The target is the bacterial peptide methionine sulfoxide reductase MsrA: MKFVIISLLAQLALSAPVYKKAVFAGGCFWCMEPPFDKQPGVIATISGYSGGESSSATYQDVSSGLTKHIEAIEVTYDPKKVTYKKLLDIFWRQVNPTDSKGQFVDRGYHYTTAIFTTNEKEKTTAEQSKKEVQKYFKRKVITPIIPLKKFYPAEAYHQDYYKKNPIRYKFYRFNSGRDQYLNKIWN

The starting binder is a nanobody: DVQLVESGGGLVQAGGSLRLSCAASGFTKRIINDYWGRQAPGKGREWVSGINWDGSDTAYASSVKGRFTISRDNAKNTLYLQMNNLKPEDTALYYCVKEYETPYGPSYNLDENAYWGQGTQVTVSS

Backbone model:
């Protein structure tokens, strides 16, 4: 009786899900949340900042250029349902990776692209993915692959912006030129 | 049959006002967001204003902000655009768009999952 109960509980504990996190910068983080939120196996997205050295990152400081932080998203995912490679494929389909000065209507360093990696396996996979995606772009893919130091969540106002502000989000997204460019590349 | 009928267009002098209406009937799907768009001769389509079903979220193109006001009357099933201080640049065909609900949540594009009106002409003389 006791040994059967212990075995069953141990089996249940061994089946608990282990989630991973990936960090991408693709310009305005309002635009980056929806395509990842739609992907089965993605548990959550958080808009924020990374790439700078300031431990206190705010929207005002980042957008003013006072730090080297750029807008980024943190994607929490179940690796049994979606791979890091698949998340990279989503990322490339959301950006102009040949633009070193911003993304679409959003100009400036804090709107540039990057892939932030947490280990060598992510780095190797991202580098291979970057080589493979080059064939879709006439200009050189210049998105840097950078070791992640720390990810700083943005203010609550910025989280799930497209869900909270569907009209404001759609007007911004349409006028940004992002969808018009992506349609030319991928359709 | 779904029908969207715009009215209230016409010829007006610069500085004047018009009120556009979009009367809607025949929907089998729930409408969640309403929009006004316009297209001037020789120009691309421009989204002018939008409003969600309860009016809690609105947006305006920068070219019309402060001059135009979107509203809806759910009892009459009618969408409105109040246009004040009209300029010659506002000359266009104005059309309403009504976005319907899907199981997948809100669309990311203004023209997905939507019904479109035929439009009403607004002409602003200098």
């Amino acid at each position: 009786m006791k040994f059967v109960i212990i075995s069953l509980l141990a089996q249940l504990a061994l089946s608990a899900p282990v989630y991973k996190k990936a960090v991408f910068a693709g310009g305005c983080f309002w635009c980056m949340e929806p395509p990842f939120d739609k992907q089965p196996g993605v548990i959550a997205t958080i808009s924020g900042y990374s790439g700078g050295e300031s431990s206190s990152a705010t929207y005002q400081d980042v957008s003013s250029g006072l730090t080297k932080h750029i807008e980024a998203i943190e994607v929490t995912y179940d690796p049994k349902k979606v791979t890091y490679k698949k998340l990279l494929d989503i990322f490339w389909r959301q950006v102009n990776p040949t633009d070193s000065k911003g993304q679409f209507v959003d100009r400036g360093y804090h709107y540039t692209t990057a892939i932030f990696t947490t280990n060598e396996k992510e780095k190797t996979t991202a580098e291979q993915s970057k080589k493979e995606v080059q064939k879709y772009f006439k200009r050189k893919v210049i998105t840097p692959i950078i070791p992640l130091k720390k990810f700083y969540p943005a203010e609550a106002y910025h989280q799930d912006y497209y869900k909270k502000n569907p009209i404001r989000y759609k007007f911004y997204r349409f006028n940004s030129g992002r969808d018009q460019y992506l349609n030319k590349i991928w359709n | 049959d779904v029908q969207l009928v715009e009215s209230g267009g016409g010829l007006v002098q610069a500085g004047g006002s018009l009120r556009l209406s979009c009367a809607a009937s025949g929907f089998t799907k729930r409408i969640i967001n309403d929009y006004w768009g316009r297209q001037a001769p020789g120009k691309g389509r421009e989204w002018v204003s939008g409003i969600n079903w309860d009016g809690s979220d609105t947006a305006y193109a920068s070219s019309v902000k402060g001059r135009f006001t979107i509203s809806r009357d759910n009892a009459k099933n009618t969408l409105y655009l109040q246009m004040n201080n009209l300029k010659p640049e506002d000359t266009a065909l104005y059309y309403c768009v009504k976005e319907y609900e899907t199981p997948y949540g809100p669309s990311y594009n203004l023209d997905e999952n939507a019904y479109w009106g035929q439009g009403t002409q607004v002409t602003v003389s200098s």

The site centres on target residues N165 to F174, a mostly helical stretch offering greasy I167, F171 and F174 alongside positively charged R168 and K170, with K38 nearby. All three binder CDRs reach it, as does framework W47. Numbering is sequential along each chain, with no antibody scheme applied. Every structure and outcome here is computed rather than measured. Each mutant is built on, and compared with, the incumbent, the best design so far.

## Mutant 1: N33I

Would N33I in CDR1 improve on the starting binder? No, it is a predicted setback. Binder N33 rests against target I167, but with isoleucine there, no reliable bound arrangement emerges. A greasy partner might seem natural for I167, yet the branched shape may fit poorly.

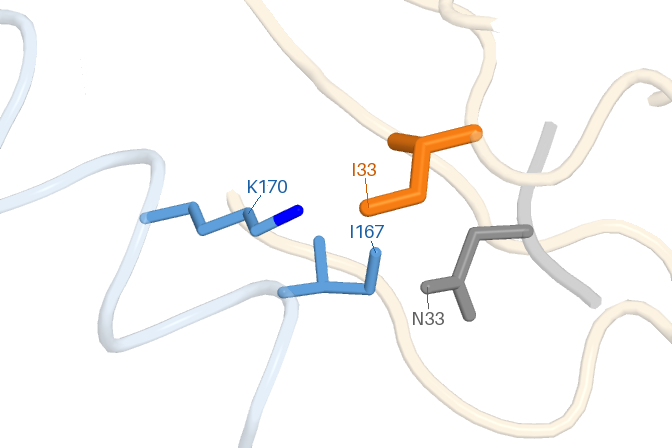
N33I by target I167 and K170, with the old side chain gray, the new one orange and target residues blue. The close-ups each come from a single predicted structure, whose polar contacts are dashed; the text follows the consensus of the predictions, so the two can differ.

## Mutant 2: K29F

How does K29F in CDR1 rate for binding? Beneficial, by prediction, and it becomes the incumbent. Neither lysine nor phenylalanine keeps in contact with the target, so contacts do not explain the gain.

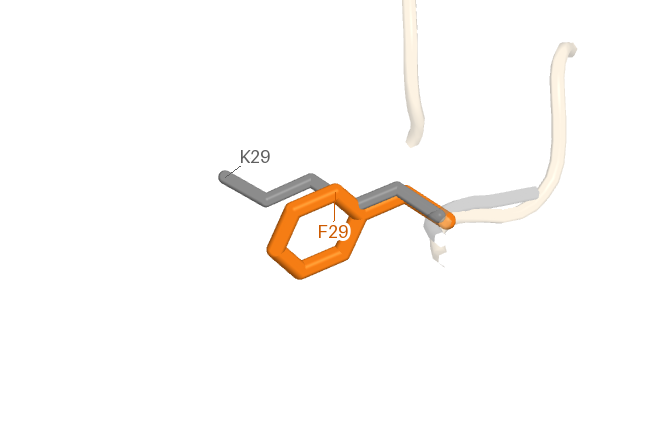
K29F, with the old binder laid onto the new pose and no target residue close enough to draw.

## Mutant 3: N52T and S109 in place of N109

Should N52T in CDR2 with N109S in CDR3 keep, gain or lose binding? The pair is expected to gain, and both swaps carry forward. Binder N52 lies against target I167, while T52 also reaches P166, perhaps helped by its methyl group. S109 grazes target K170, where N109 had no lasting contact. Neither swap can take the credit alone.

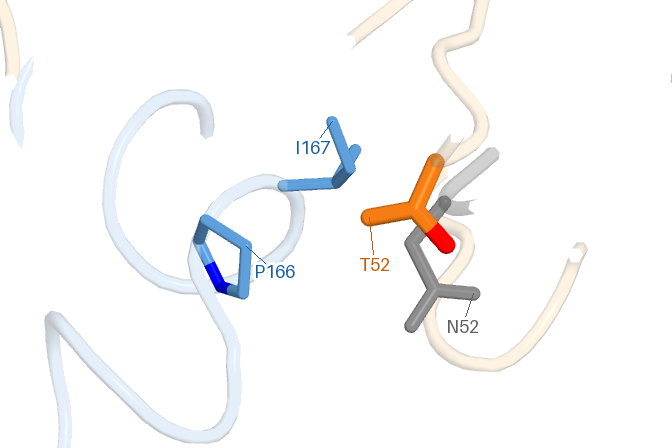
N52T beside target P166 and I167.

## Mutant 4: Y108R

Is Y108R in CDR3 bad news? Yes, predicted binding suffers. The incumbent's Y108 only brushes target Y169, and arginine brushes K38 instead. Bringing a positive side chain toward a lysine plausibly costs something.

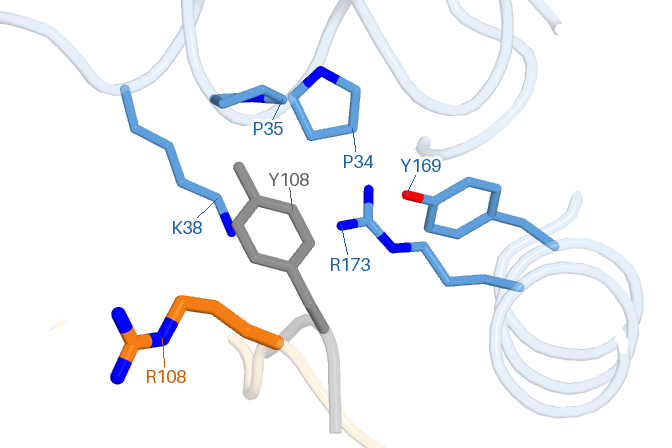
Y108R among target P34, K38, Y169 and R173.

## Mutant 5: G105Y

Would G105Y in CDR3 make a better binder? No, the modelled result is a step back. Glycine has no stable contact, whereas tyrosine settles against target D37 and K38, and binder Y108 gains R173. However, binder Y35 loses its hydrogen bond to target K170, T52 leaves P166, and L110 leaves K170. The new contacts seem to come at the expense of the central ones.

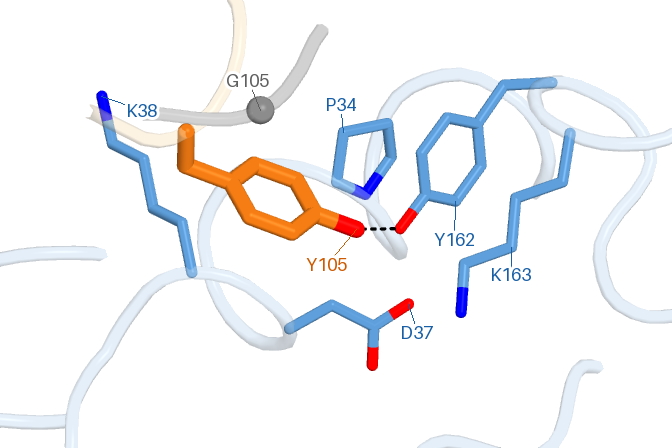
G105Y near target D37, K38 and Y162.

## Mutant 6: A114K

What is the verdict on A114K in CDR3? Most likely helpful: computed binding improves, making this the incumbent. Neither residue holds on to the target, leaving the gain unexplained by contacts.

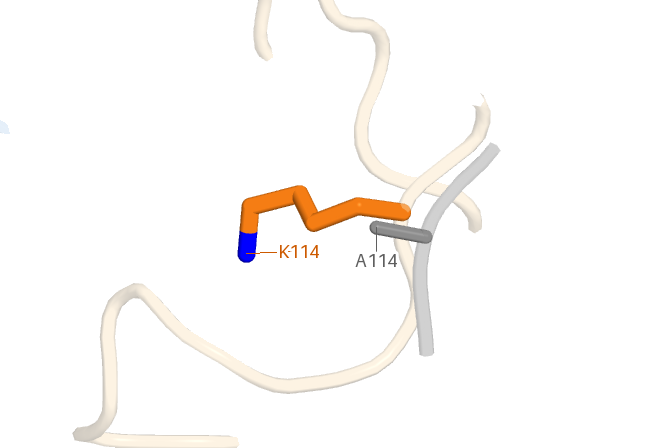
A114K, with no target residue near enough to show.

## Mutant 7: W53S

What should happen to binding with W53S in CDR2? It is predicted to hold about level, and the incumbent stays. Neither side chain engages the target consistently, which fits the large ring being dispensable here.

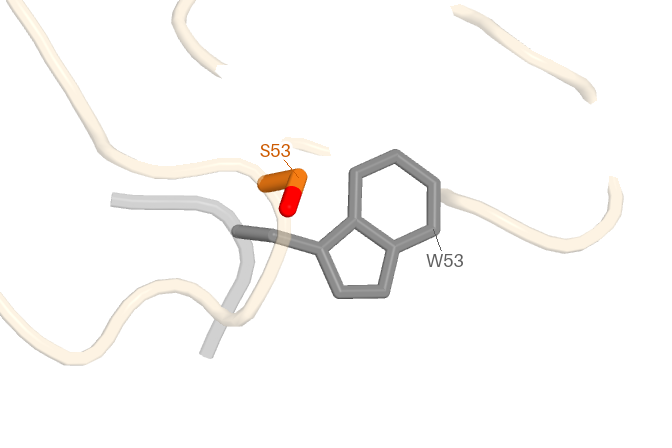
W53S, with no target residue within drawing range.

## Mutant 8: D57E and T58I

Do D57E and T58I in CDR2 spell trouble? Yes, predicted binding falls sharply. Binder D57 nestles against target N165 through R168, hydrogen-bonds to the backbone of I167 and R168, and forms a salt bridge with R168. Glutamate keeps the backbone bonds but loses the bridge and the packing against P166 and R168. Binder T58 skims I167 and R168, and I58 skims only R168. The lost bridge is a suspect, though this mutant cannot separate the swaps.

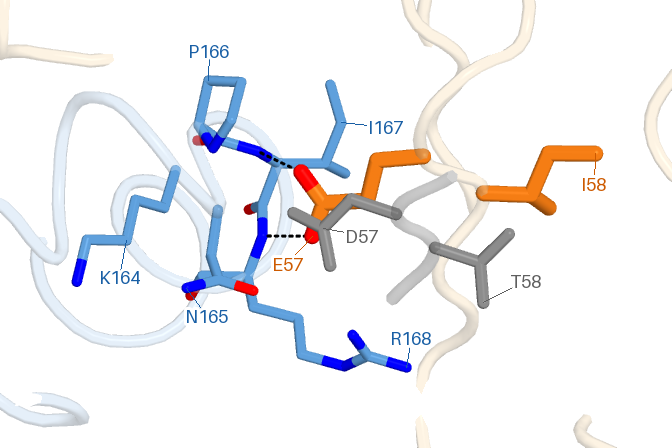
D57E and T58I alongside target N165, P166, I167 and R168.

## Mutant 9: P103E

Would P103E in CDR3 be an upgrade? No, it is a lateral move in the prediction and is not kept. Neither residue has a persistent target contact, so the added negative charge apparently finds no partner.

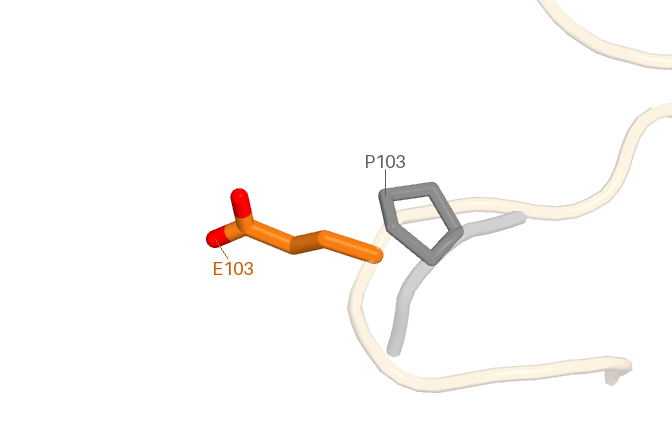
P103E, with no target residue close enough to appear.

## Mutant 10: Y108R and S109N

How do Y108R and S109N in CDR3 rate together? Very harmful, by prediction. Binder Y108 lightly touches target K38, Y169 and K170, while R108 puts its positive charge close to that of K38. Position 109 grazes K170 either way. Repulsion fits both arginine mutants. Restoring N109 may deepen the loss, but the incumbent has also changed since Y108R was tried alone.

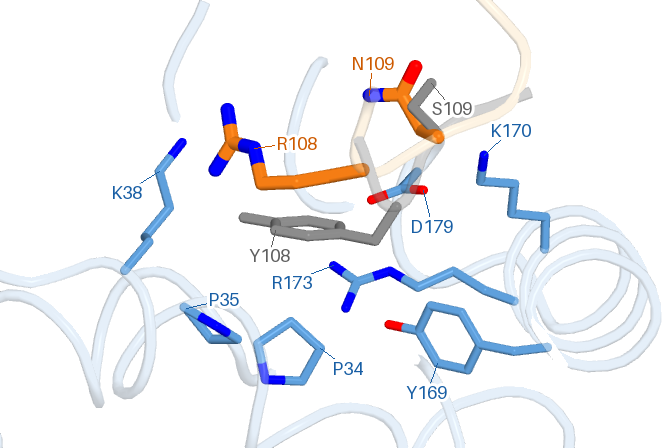
Y108R and S109N near target K38, Y169, K170 and R173.

## Mutant 11: D57N

Is D57N in CDR2 likely to keep, gain or lose binding? It is expected to lose. Asparagine preserves aspartate's shape and backbone hydrogen bonds, and adds a bond to target N165. Being neutral, it forfeits the salt bridge to R168, along with the packing there. The extra bond seems not to compensate.

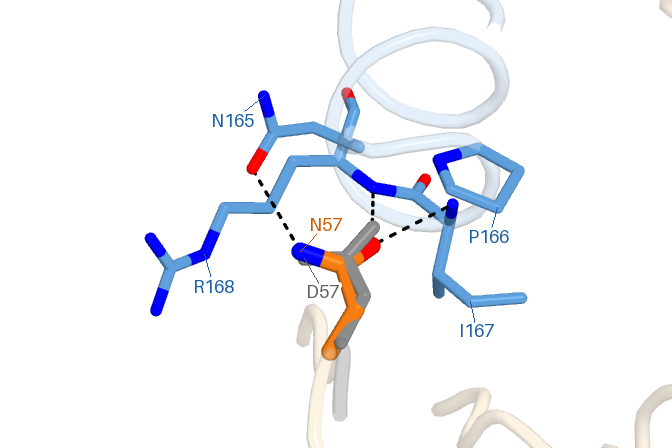
D57N next to target N165, I167 and R168.

## Mutant 12: I51F

Is I51F in CDR2 bad for binding? Yes, the predicted loss is large. Binder I51 has only a glancing contact with target I167, yet the mutant cannot be placed on the target with confidence. This position usually points into a nanobody's core, so a bulky ring may disturb the loop carrying T52 and D57.

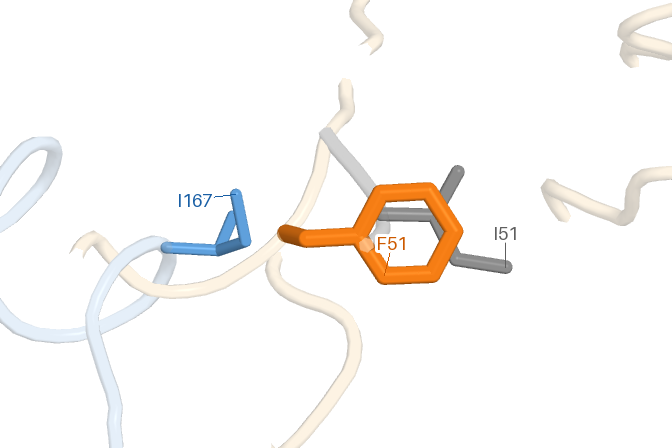
I51F near target I167, with the mutant laid onto the earlier design's pose.

## Mutant 13: D57E

Would D57E alone improve on the incumbent? No, it is a major predicted setback, so this swap does not need T58I to do harm. E57 still packs against target N165, P166 and I167 and keeps the backbone bonds, but the salt bridge and packing with R168 vanish. The charge is unchanged, suggesting that one extra methylene misplaces it.

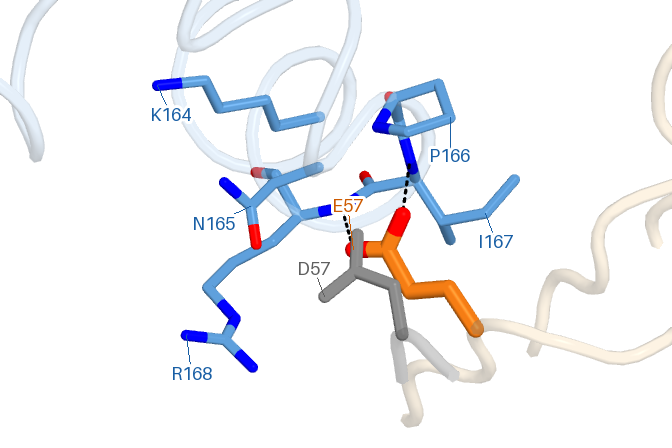
D57E beside target N165, P166, I167 and R168.

## Mutant 14: E99W

How does E99W in CDR3 fare? Very poorly for computed binding. Binder E99 forms a salt bridge with target K170, whereas the tryptophan mutant yields no dependable complex. Lost charge, added bulk or both could be responsible.

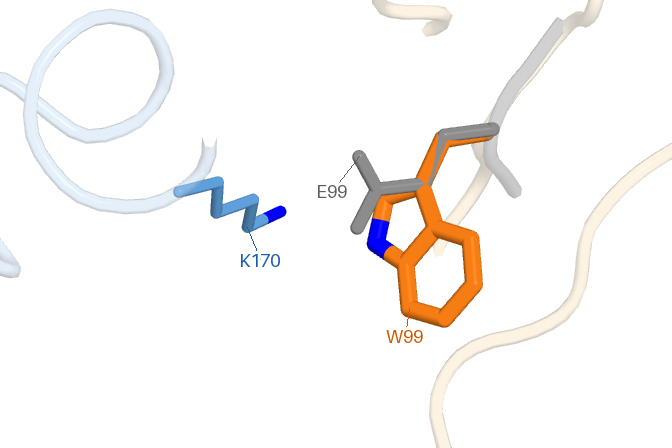
E99W by target K170, with the mutant overlaid on the earlier design's pose.

## Mutant 15: D57S

Should D57S in CDR2 keep, gain or lose binding? It is predicted to lose heavily. Aspartate grips both the target's backbone and the R168 side chain, but serine gives no trustworthy binding pose. Shorter and uncharged, it probably cannot do both jobs.

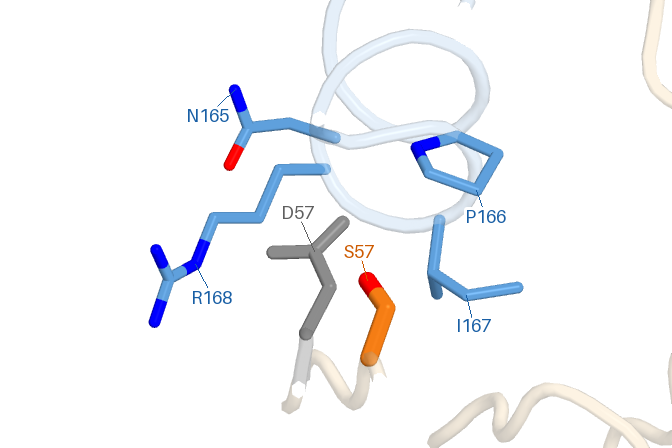
D57S near target N165, P166, I167 and R168.

## What this target wants

The best design is mutant 6, carrying K29F, N52T, N109S and A114K: DVQLVESGGGLVQAGGSLRLSCAASGFTFRIINDYWGRQAPGKGREWVSGITWDGSDTAYASSVKGRFTISRDNAKNTLYLQMNNLKPEDTALYYCVKEYETPYGPSYSLDENKYWGQGTQVTVSS

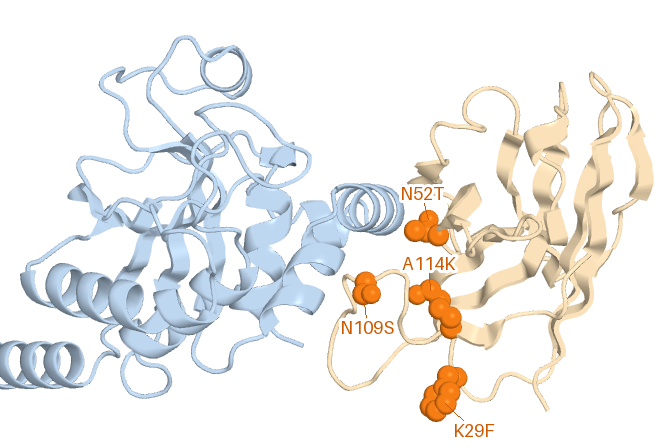
The final complex, with the target pale blue, the binder pale orange and side chains that differ from the start as orange spheres.

Its predicted binding is far better than the starting binder's, though the modelled interface is only moderately certain.

The predictions favor two acidic anchors on the binder: D57 for target R168 and the adjoining backbone, and E99 for K170. Position 57 appears to need both aspartate's charge and its length, since glutamate, asparagine and serine all fall short.

Around these anchors, compact binder residues N33, T52 and A59 cover target I167, while aromatic Y35 and W47 and greasy L110 cover F171, the last two also reaching F174. Of these, only 33 and 52 were varied. F29 and K114 help for reasons the contacts leave open, and binder positions 53 and 103 tolerate the swaps tried.

The predictions argue against isoleucine at binder position 33, added bulk at 51, 99 or 105, and a positive charge at 108 near target K38. Above all, they favor preserving the fit around target I167, R168 and K170 over reaching for new contacts at the edge.